# Swaps in a minibinder against a trigger factor C-terminal domain-containing protein

The target was the trigger factor C-terminal domain-containing protein from Candidatus Saccharibacteria, or possibly one domain of it.

Target sequence: MVEDETRTVSAGAQTASFEEPDLTGLTQDQLIDLFVNNLVEEKGQNISETEKQQIADDLKDAVMTEILMSLPDYLVNKINDSFENGTASEEMIESVVEESGIDASKIAEKVMIKFRDDYLNNKEEM

Starting binder sequence: SAEEESKEAFRLIVQIAIAKKRLRRARAAEDVDEEEAEEIEEEIERLERELEEVIESAEDPAEVMRFHDNPYDRIVGGRPGEEEVVARFLGLN

Structure prediction before any mutation:
């Protein structure tokens, strides 16, 4: 058996298909939507797109809240004061978070993992 | 406008975070003042209800939540953590 290329040809197509999704081309909204869809499907719930959007919004709020809670008081107070003074902007808020030195990406990772665990363990939502 | 509503929503998120920081500190104190902690919890609930009202009264509630996510995109926008979580749970199901 010299030319059993079936595995090579099939392996070329099949091995390249380890089924790992390429997430680098997705927007953050698309990433969050995939996370929520997977979560809802794993729990076996039949919920509307509006309800899924609410879950996605709750997740983003939880991440942002934890990031803000991780800031030193003087920096979170600076953000709060900027709303009272009318000087708040997305750029200013971003720069404050960067000044803090916190790893927002790592915080998001931890919050999403906890959010998933909480969602899957809450049987009363069924 | 969605932009004005989104700014109000984020302002409330900041105030909620401040109150939650105060609650965490109050509960970690050596001498926990339960009455103070309950007052902070009530304030958090009021703020969360106010945030919900801003979103519900919006002309396009989905757009309000998506627009106030712009600070989210800027802050979390390095996003290896989000990709890592999604890859972990999406690809392993």
């Amino acid at each position: 058996m010299v030319e059993d290329e079936t595995r090579t040809v099939s392996a070329g197509a099949q091995t390249a298909s380890f089924e790992e999704p390429d997430l680098t081309g997705l927007t953050q909204d698309q990433l969050i939507d995939l996370f929520v869809n997977n979560l809802v499907e794993e729990k076996g719930q039949n919920i509307s797109e509006t309800e899924k959007q609410q879950i996605a919004d709750d997740l983003k709020d939880a991440v942002m809240t934890e990031i803000l809670m991780s800031l030193p008081d003087y920096l979170v107070n600076k953000i709060n004061d900027s709303f009272e003074n009318g000087t708040a902007s997305e750029e200013m808020i971003e720069s404050v978070v960067e000044e803090s030195g916190i790893d927002a990406s790592k915080i998001a990772e931890k919050v999403m993992i906890k959010f998933r665990d909480d969602y899957l363990n809450n049987k009363e939502e069924m | 406008s969605a932009e004005e509503e989104s700014k109000e929503a984020f302002r409330l998120i900041v105030q909620i975070a401040i109150a939650k920081k105060r609650l965490r500190r109050a509960r970690a104190a050596e001498d926990v003042d339960e009455e103070e902690a309950e007052e902070i919890e009530e304030e958090i609930e009021r703020l969360e209800r106010e945030l919900e009202e801003v979103i519900e009264s919006a002309e396009d509630p989905a757009e309000v939540m998506r627009f106030h996510d712009n600070p989210y995109d800027r802050i979390v926008g390095g996003r290896p953590g989000e990709e890592e979580v999604v890859a972990r749970f999406l690809g392993l199901n």

All structures and binding effects described here were predicted by a model, and none is an experimental finding.

## Step 1: A17L + R25M + R66Y

Predicted affinity following A17L + R25M + R66Y decreased sharply against the starting design, which remained the incumbent, or best so far. Binder Leu17 added contact with target Met64, but Met25 lost the salt bridge to target Asp73, and Tyr66 lost the links to target Asp29 and Gln53. The extra packing may have been poor compensation for removing arginines that faced acidic residues.

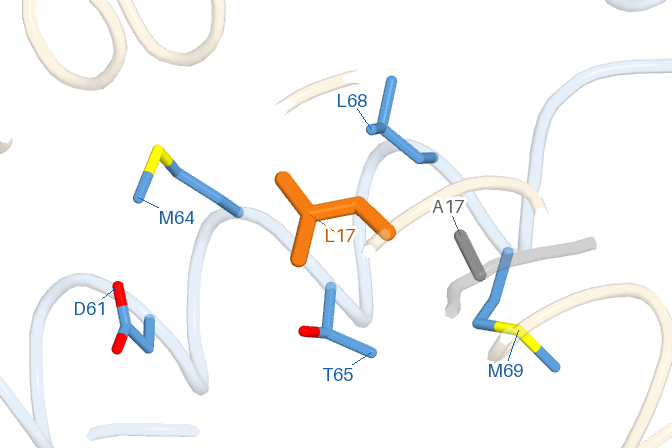
A17L near target Met64 and Leu68, with the old side chain gray, the new one orange and target residues blue. Each close-up shows one of several predicted models, with close polar atoms joined by dashes; only those that persist from model to model count as bonds in the text.

## Step 2: V14Y + N70K + Y72W

Introducing V14Y + N70K + Y72W gave a steep decline in predicted binding, and the binder could not be placed reliably. Its Val14 had rested against target Ile79 and Asn80, and its Tyr72 against target Lys60, Val63 and Met64. Larger rings may have crowded these sites, though there was no dependable structure to check.

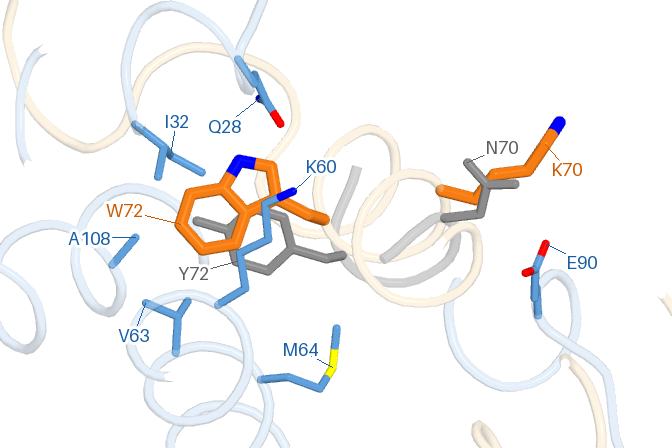
Y72W and N70K with target Lys60, Val63, Met64 and Glu90.

## Step 3: R11K + R24Q

Per the model, binding after R11K + R24Q moved far below the incumbent's. In the binder's first helix, Lys11 still lay against target Phe83, and Gln24 settled onto target Met69, which Arg24 had only grazed. Neighbouring contacts rearranged, but did not explain so large a loss.

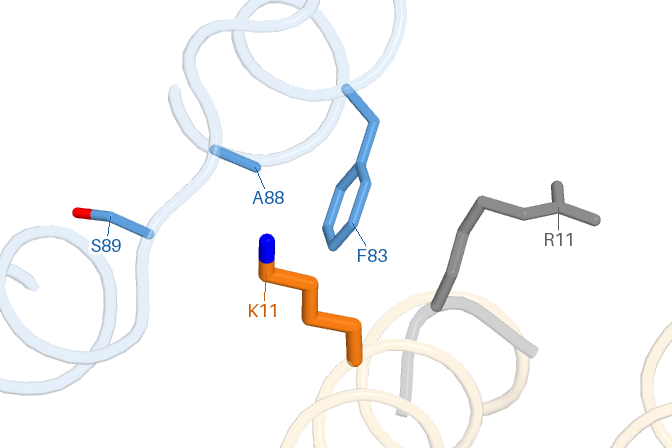
R11K beside target Phe83, Ala88 and Ser89.

## Step 4: K21I + R74Y + N93R

The computed verdict on K21I + R74Y + N93R was much worse binding, with no trustworthy complex. Binder Lys21 had paired with target Asp73 and hydrogen-bonded to the target backbone at Met69 and Leu71, while binder Arg74 had bridged target Glu90 and Glu94. Neither replacement carried a positive charge, a plausible cause of the loss.

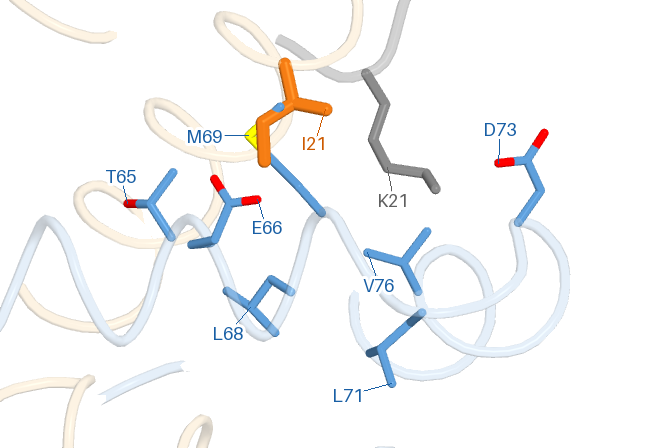
K21I laid onto the earlier design's pose, near target Met69, Leu71 and Asp73.

## Step 5: K21R + R66A + R74E

Incorporating K21R + R66A + R74E greatly reduced modelled affinity. Binder Arg21 kept the salt bridge to target Asp73, but Ala66 gave up target Asp29 and Gln53. Binder Glu74 put a negative charge beside target Glu90 and Glu94, probably turning attraction into repulsion.

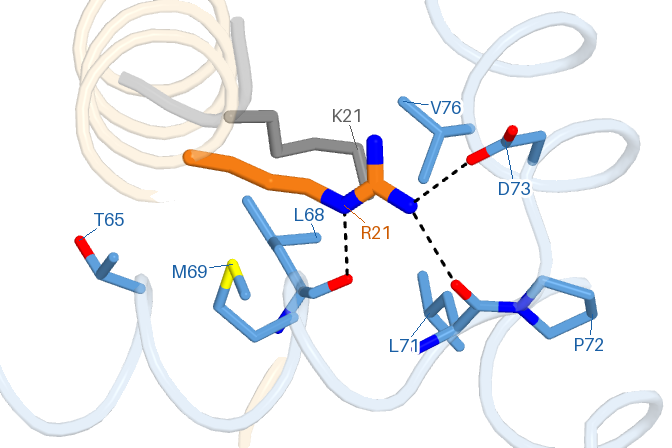
K21R near target Leu68, Leu71 and Asp73, with the old binder laid onto the new pose.

## Step 6: F67H + E83L

Judged against the incumbent, the F67H + E83L variant's predicted hold was looser. Binder position 67 made no lasting contact with either side chain, while Leu83 in the fourth helix reached target Met112. The binder shifted and its Arg79 lost a hydrogen bond to the backbone of target Thr24, which may have offset that gain.

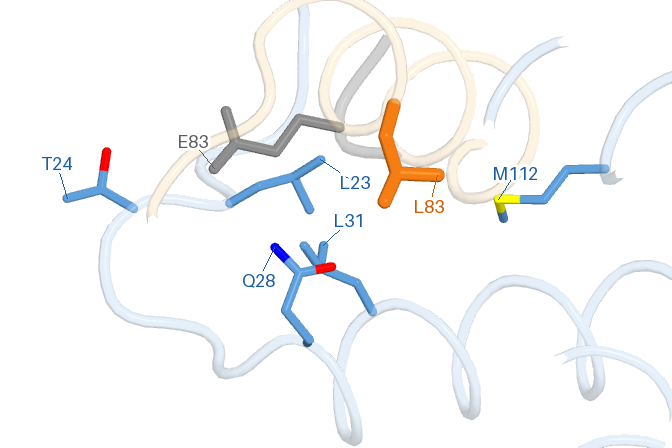
E83L among target Leu23, Thr24, Leu31 and Met112.

## Step 7: H68F + V85I

Computed affinity following H68F + V85I increased, and this variant became the incumbent. In the binder's third helix, His68 had lacked a stable partner, whereas Phe68 lay against target Lys60, Asp61 and Met64. Its neighbour Phe67 also engaged target Phe83, Ser89 and Glu90. Binder Ile85 kept valine's partners, so the new aromatic packing seemed the likelier explanation, although the swaps were not tested separately.

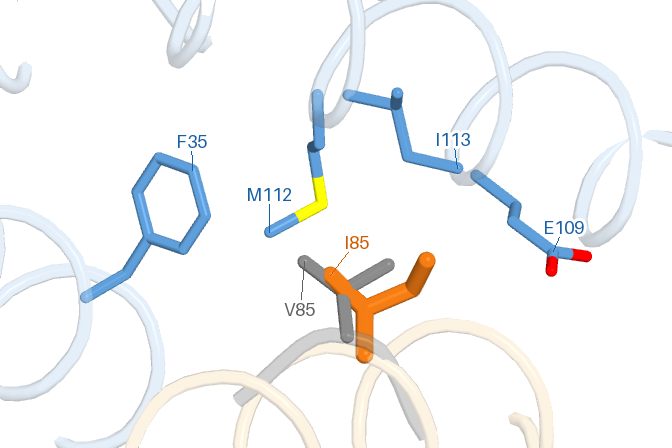
V85I with target Phe35, Glu109, Met112 and Ile113.

## Step 8: F10H + R24K + E83K

Introducing F10H + R24K + E83K brought a large decline in expected binding. Binder His10 retained target Phe83 but lost Met64 and Ile93, nonpolar partners that probably suited phenylalanine better. Binder Lys24 dropped the salt bridge to target Glu66 that arginine had formed in the incumbent, and Lys83 kept only target Leu31 as the pose shifted.

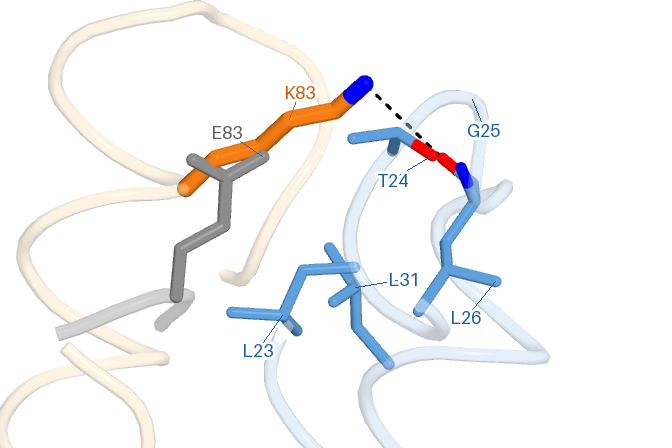
E83K near target Leu23, Thr24 and Leu31.

## Step 9: K21R + F89Y

Per the model, binding after K21R + F89Y moved sharply downward. Binder Arg21 preserved the pairing with target Asp73 but lost the hydrogen bond to the backbone of target Met69. Binder Tyr89 gained a backbone hydrogen bond to target Asn38 while leaving target Phe35 and Ile113, perhaps because its hydroxyl suited that greasy patch poorly.

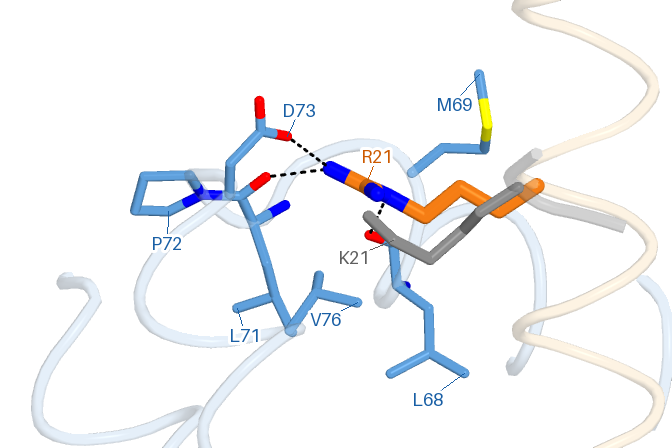
K21R beside target Met69, Leu71 and Asp73, with the old binder laid onto the new pose.

## Step 10: K21D + L92Y

The verdict on K21D + L92Y was far worse predicted binding, without a credible bound arrangement. Binder Leu92 had made no persistent contact. The charge reversal at binder position 21 was more suspect, since aspartate would be expected to repel target Asp73 and could not donate lysine's hydrogen bonds.

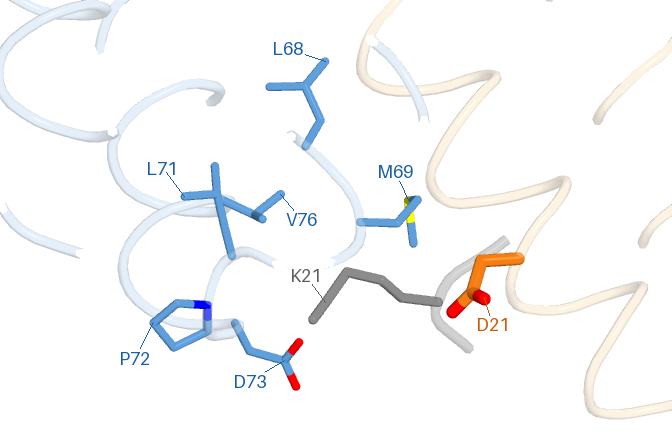
K21D with target Met69, Leu71 and Asp73.

## Step 11: Q15R + F68S + N93M

Incorporating Q15R + F68S + N93M cut computed affinity heavily. None of the new side chains engaged the target steadily. Binder Ser68 lost the ring's packing against target Lys60, Asp61 and Met64, and binder Phe67 came away from target Phe83, Ser89 and Ile93. As in step 7, the adjacent rings appeared to engage together.

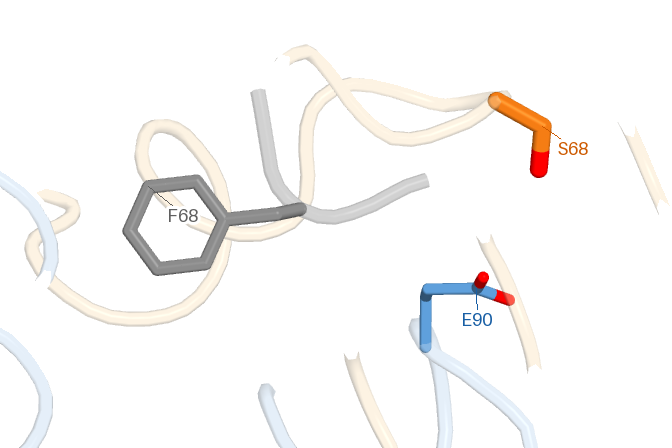
F68S and target Glu90, with the old binder laid onto the new pose.

## Step 12: K7Y + R24M + Y72V

Against the incumbent, the K7Y + R24M + Y72V variant had a looser modelled hold. Binder Tyr7 gained a hydrogen bond to the backbone of target Phe83, but Met24 lost the salt bridge to target Glu66. The smaller binder Val72 surrendered target Lys60 and Met64, which may have contributed to the accompanying shift in pose.

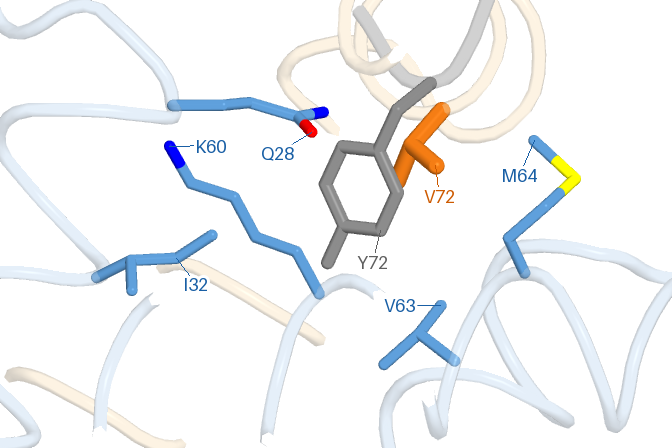
Y72V among target Gln28, Lys60, Val63 and Met64.

## Step 13: K21L + D73N + E82D

Predicted affinity following K21L + D73N + E82D decreased steeply, and no reliable placement emerged. Binder Asn73 removed a negative charge near target Asp29, and Asp82 shortened a side chain that had hydrogen-bonded to target Gln28. Binder Leu21 could supply none of lysine's polar bonds, again suggesting that they mattered.

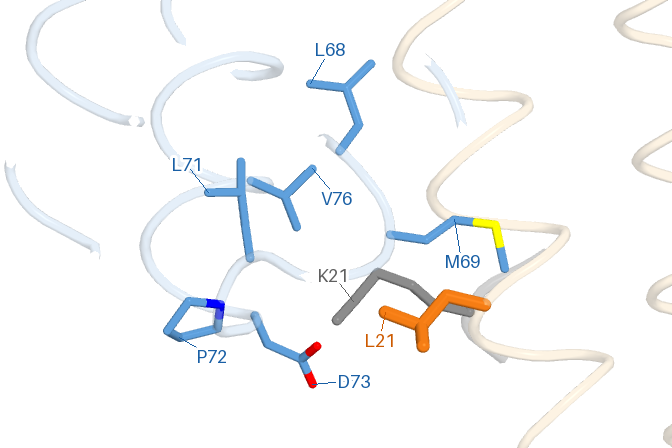
K21L laid onto the earlier design's pose, beside target Met69, Leu71 and Asp73.

## Step 14: V14I + N70S + Y72G

Introducing V14I + N70S + Y72G produced a severe decline in modelled binding. Binder Ile14 added target Phe83 to its partners, but Ser70 lost the hydrogen bond to target Glu90. Binder Gly72 had no side chain to cover target Lys60, Val63 and Met64, and may also have destabilized the third helix.

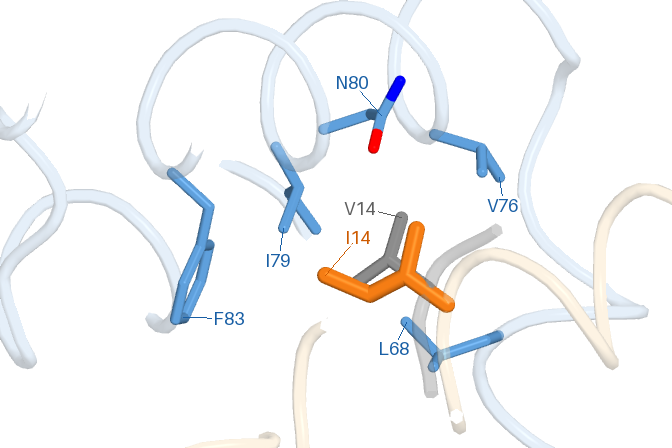
V14I near target Ile79, Asn80 and Phe83.

## Step 15: V14M + F68H + F89Y

In the model, binding after V14M + F68H + F89Y fell far below the incumbent's, and the complex was too uncertain to read. The swaps lengthened binder residue 14, undid the earlier H68F, and added a hydroxyl to the ring that had faced target Phe35 and Ile113. Disrupted nonpolar packing was a possible explanation.

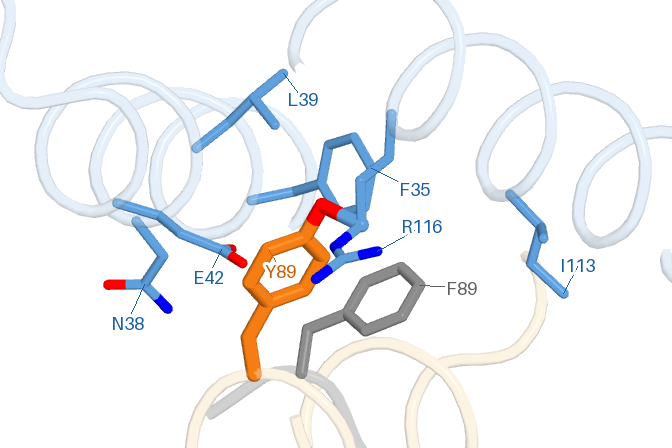
F89Y with target Phe35, Asn38, Ile113 and Arg116.

## Step 16: P71V + E82L + E83R

The computed verdict on P71V + E82L + E83R was improved binding, and all three swaps entered the incumbent. Binder Val71 added contact with target Met64. Binder Leu82 traded a hydrogen bond to target Gln28 for packing against target Gln28, Leu31 and Met112, while binder Arg83 hydrogen-bonded to the backbone of target Leu23. Fuller coverage of nonpolar surface plausibly helped, though no swap could be credited alone.

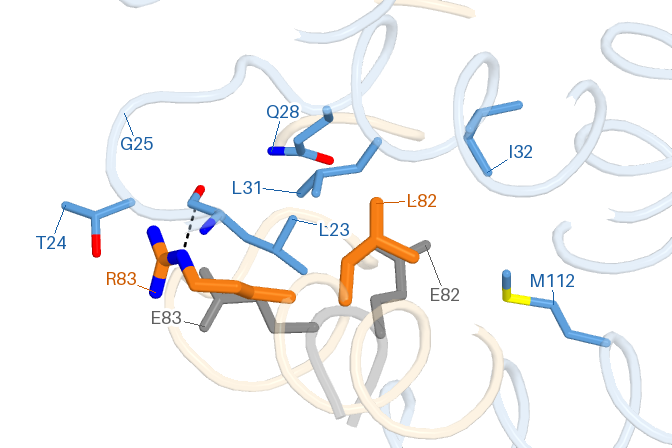
E83R and E82L among target Leu23, Gln28, Leu31 and Met112.

## Step 17: F10D + I75M + L82R

Incorporating F10D + I75M + L82R reduced predicted affinity. Binder Met75 extended to target Met64 and Glu94, but binder Asp10 lost target Met64 and Ile93. Binder Arg82 left target Leu31 and Met112, though it hydrogen-bonded to target Gln28. Putting charges at these hydrophobic sites probably outweighed any gain from the methionine.

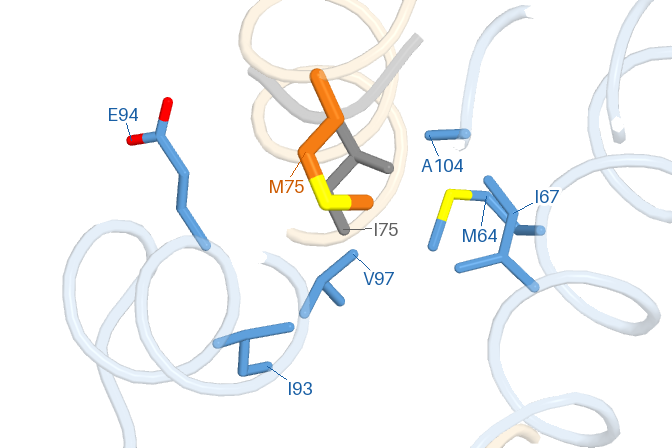
I75M near target Met64, Ile67, Glu94 and Val97.

## Step 18: A17Y + D73S + G81D

Judged against the incumbent, the A17Y + D73S + G81D variant's computed hold was much looser. Binder Tyr17 hydrogen-bonded to target Asp61 and Thr65, while binder Ser73 and Asp81 found no stable partners. Nearby, binder Lys20, Lys21 and Arg24 lost target Met69, Val76 and Glu66, respectively, suggesting that the bulky ring disturbed the seating of the first helix.

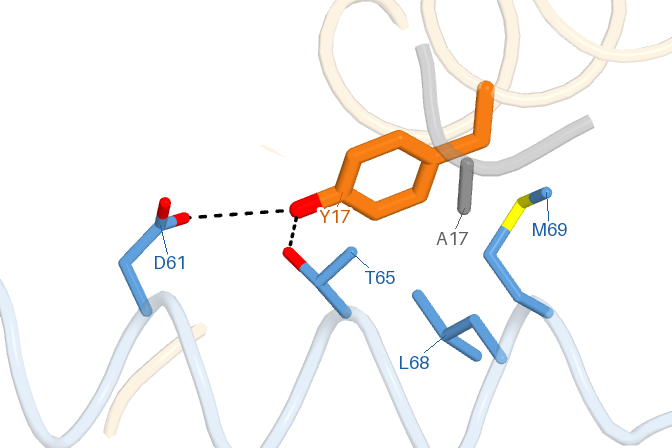
A17Y with target Asp61, Thr65, Leu68 and Met69.

## Step 19: Y72F + V76L + F89L

Modelled affinity following Y72F + V76L + F89L increased, and the variant replaced the incumbent. Binder Phe72 kept target Lys60, Val63 and Met64, so that packing did not need the hydroxyl. The longer binder Leu76 reached target Ala104 and Ala108, apparently filling space that valine had only skimmed. Binder Leu89 retained target Phe35 and Ile113 and made a backbone hydrogen bond to target Arg116.

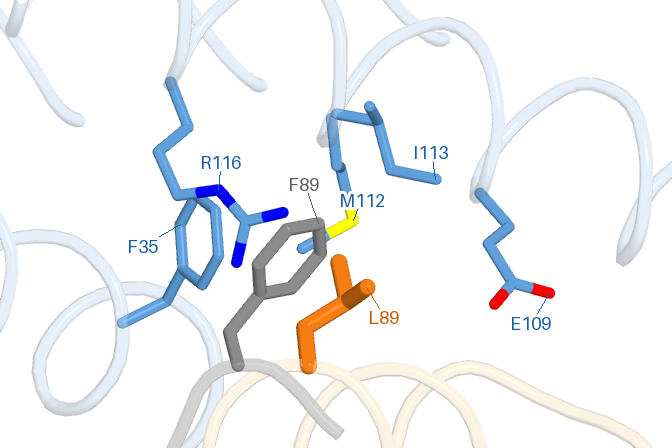
F89L beside target Phe35, Ile113 and Arg116.

## H68F + P71V + Y72F + V76L + E82L + E83R + V85I + F89L

The best design overall combined the swaps from steps 7, 16 and 19. It was predicted to bind far better than the starting design, with a confidently modelled interface.

Final binder sequence: SAEEESKEAFRLIVQIAIAKKRLRRARAAEDVDEEEAEEIEEEIERLERELEEVIESAEDPAEVMRFFDNVFDRILGGRPGLREIVARLLGLN

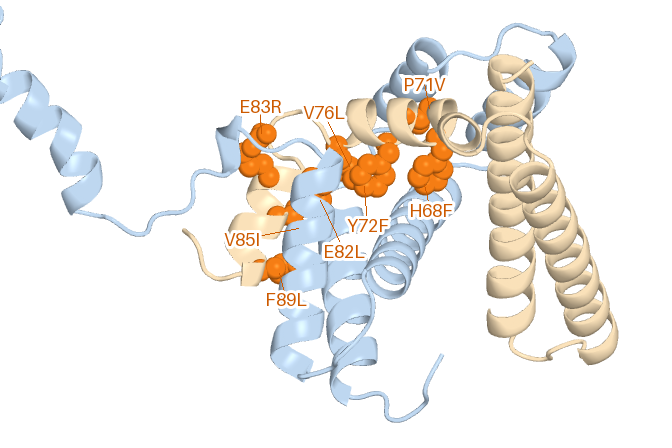
The whole final complex, with the target pale blue, the binder pale orange and side chains that differ from the start as orange spheres.

## What the predictions favored

Since swaps always came in groups, preferences at single positions remained inferences. The predictions favored a hydrophobic cluster around target Met64, made of binder Phe10, Phe68, Val71 and an aromatic ring at 72, with binder Phe67 alongside on target Phe83 and Ile93. They also favored aliphatic side chains at binder positions 76, 82, 85 and 89, covering the target surface formed by Leu31, Phe35, Ala108, Met112 and Ile113.

Around this packing, the favored designs set positive charges against the target's acids: binder Lys21 and Arg25 at target Asp73, binder Arg24 at target Glu66, and binder Arg74 near target Glu94. Lysine looked especially well suited to position 21, where it also bonded to the target backbone. Every variant that replaced it, even with arginine, fared far worse in the model.

The predictions argued against polar or charged residues at binder positions 10 and 68, small ones at 72, an acid at 74, tyrosine at 89, and added bulk at 14 or 17, where compact valine and alanine appeared to fit best.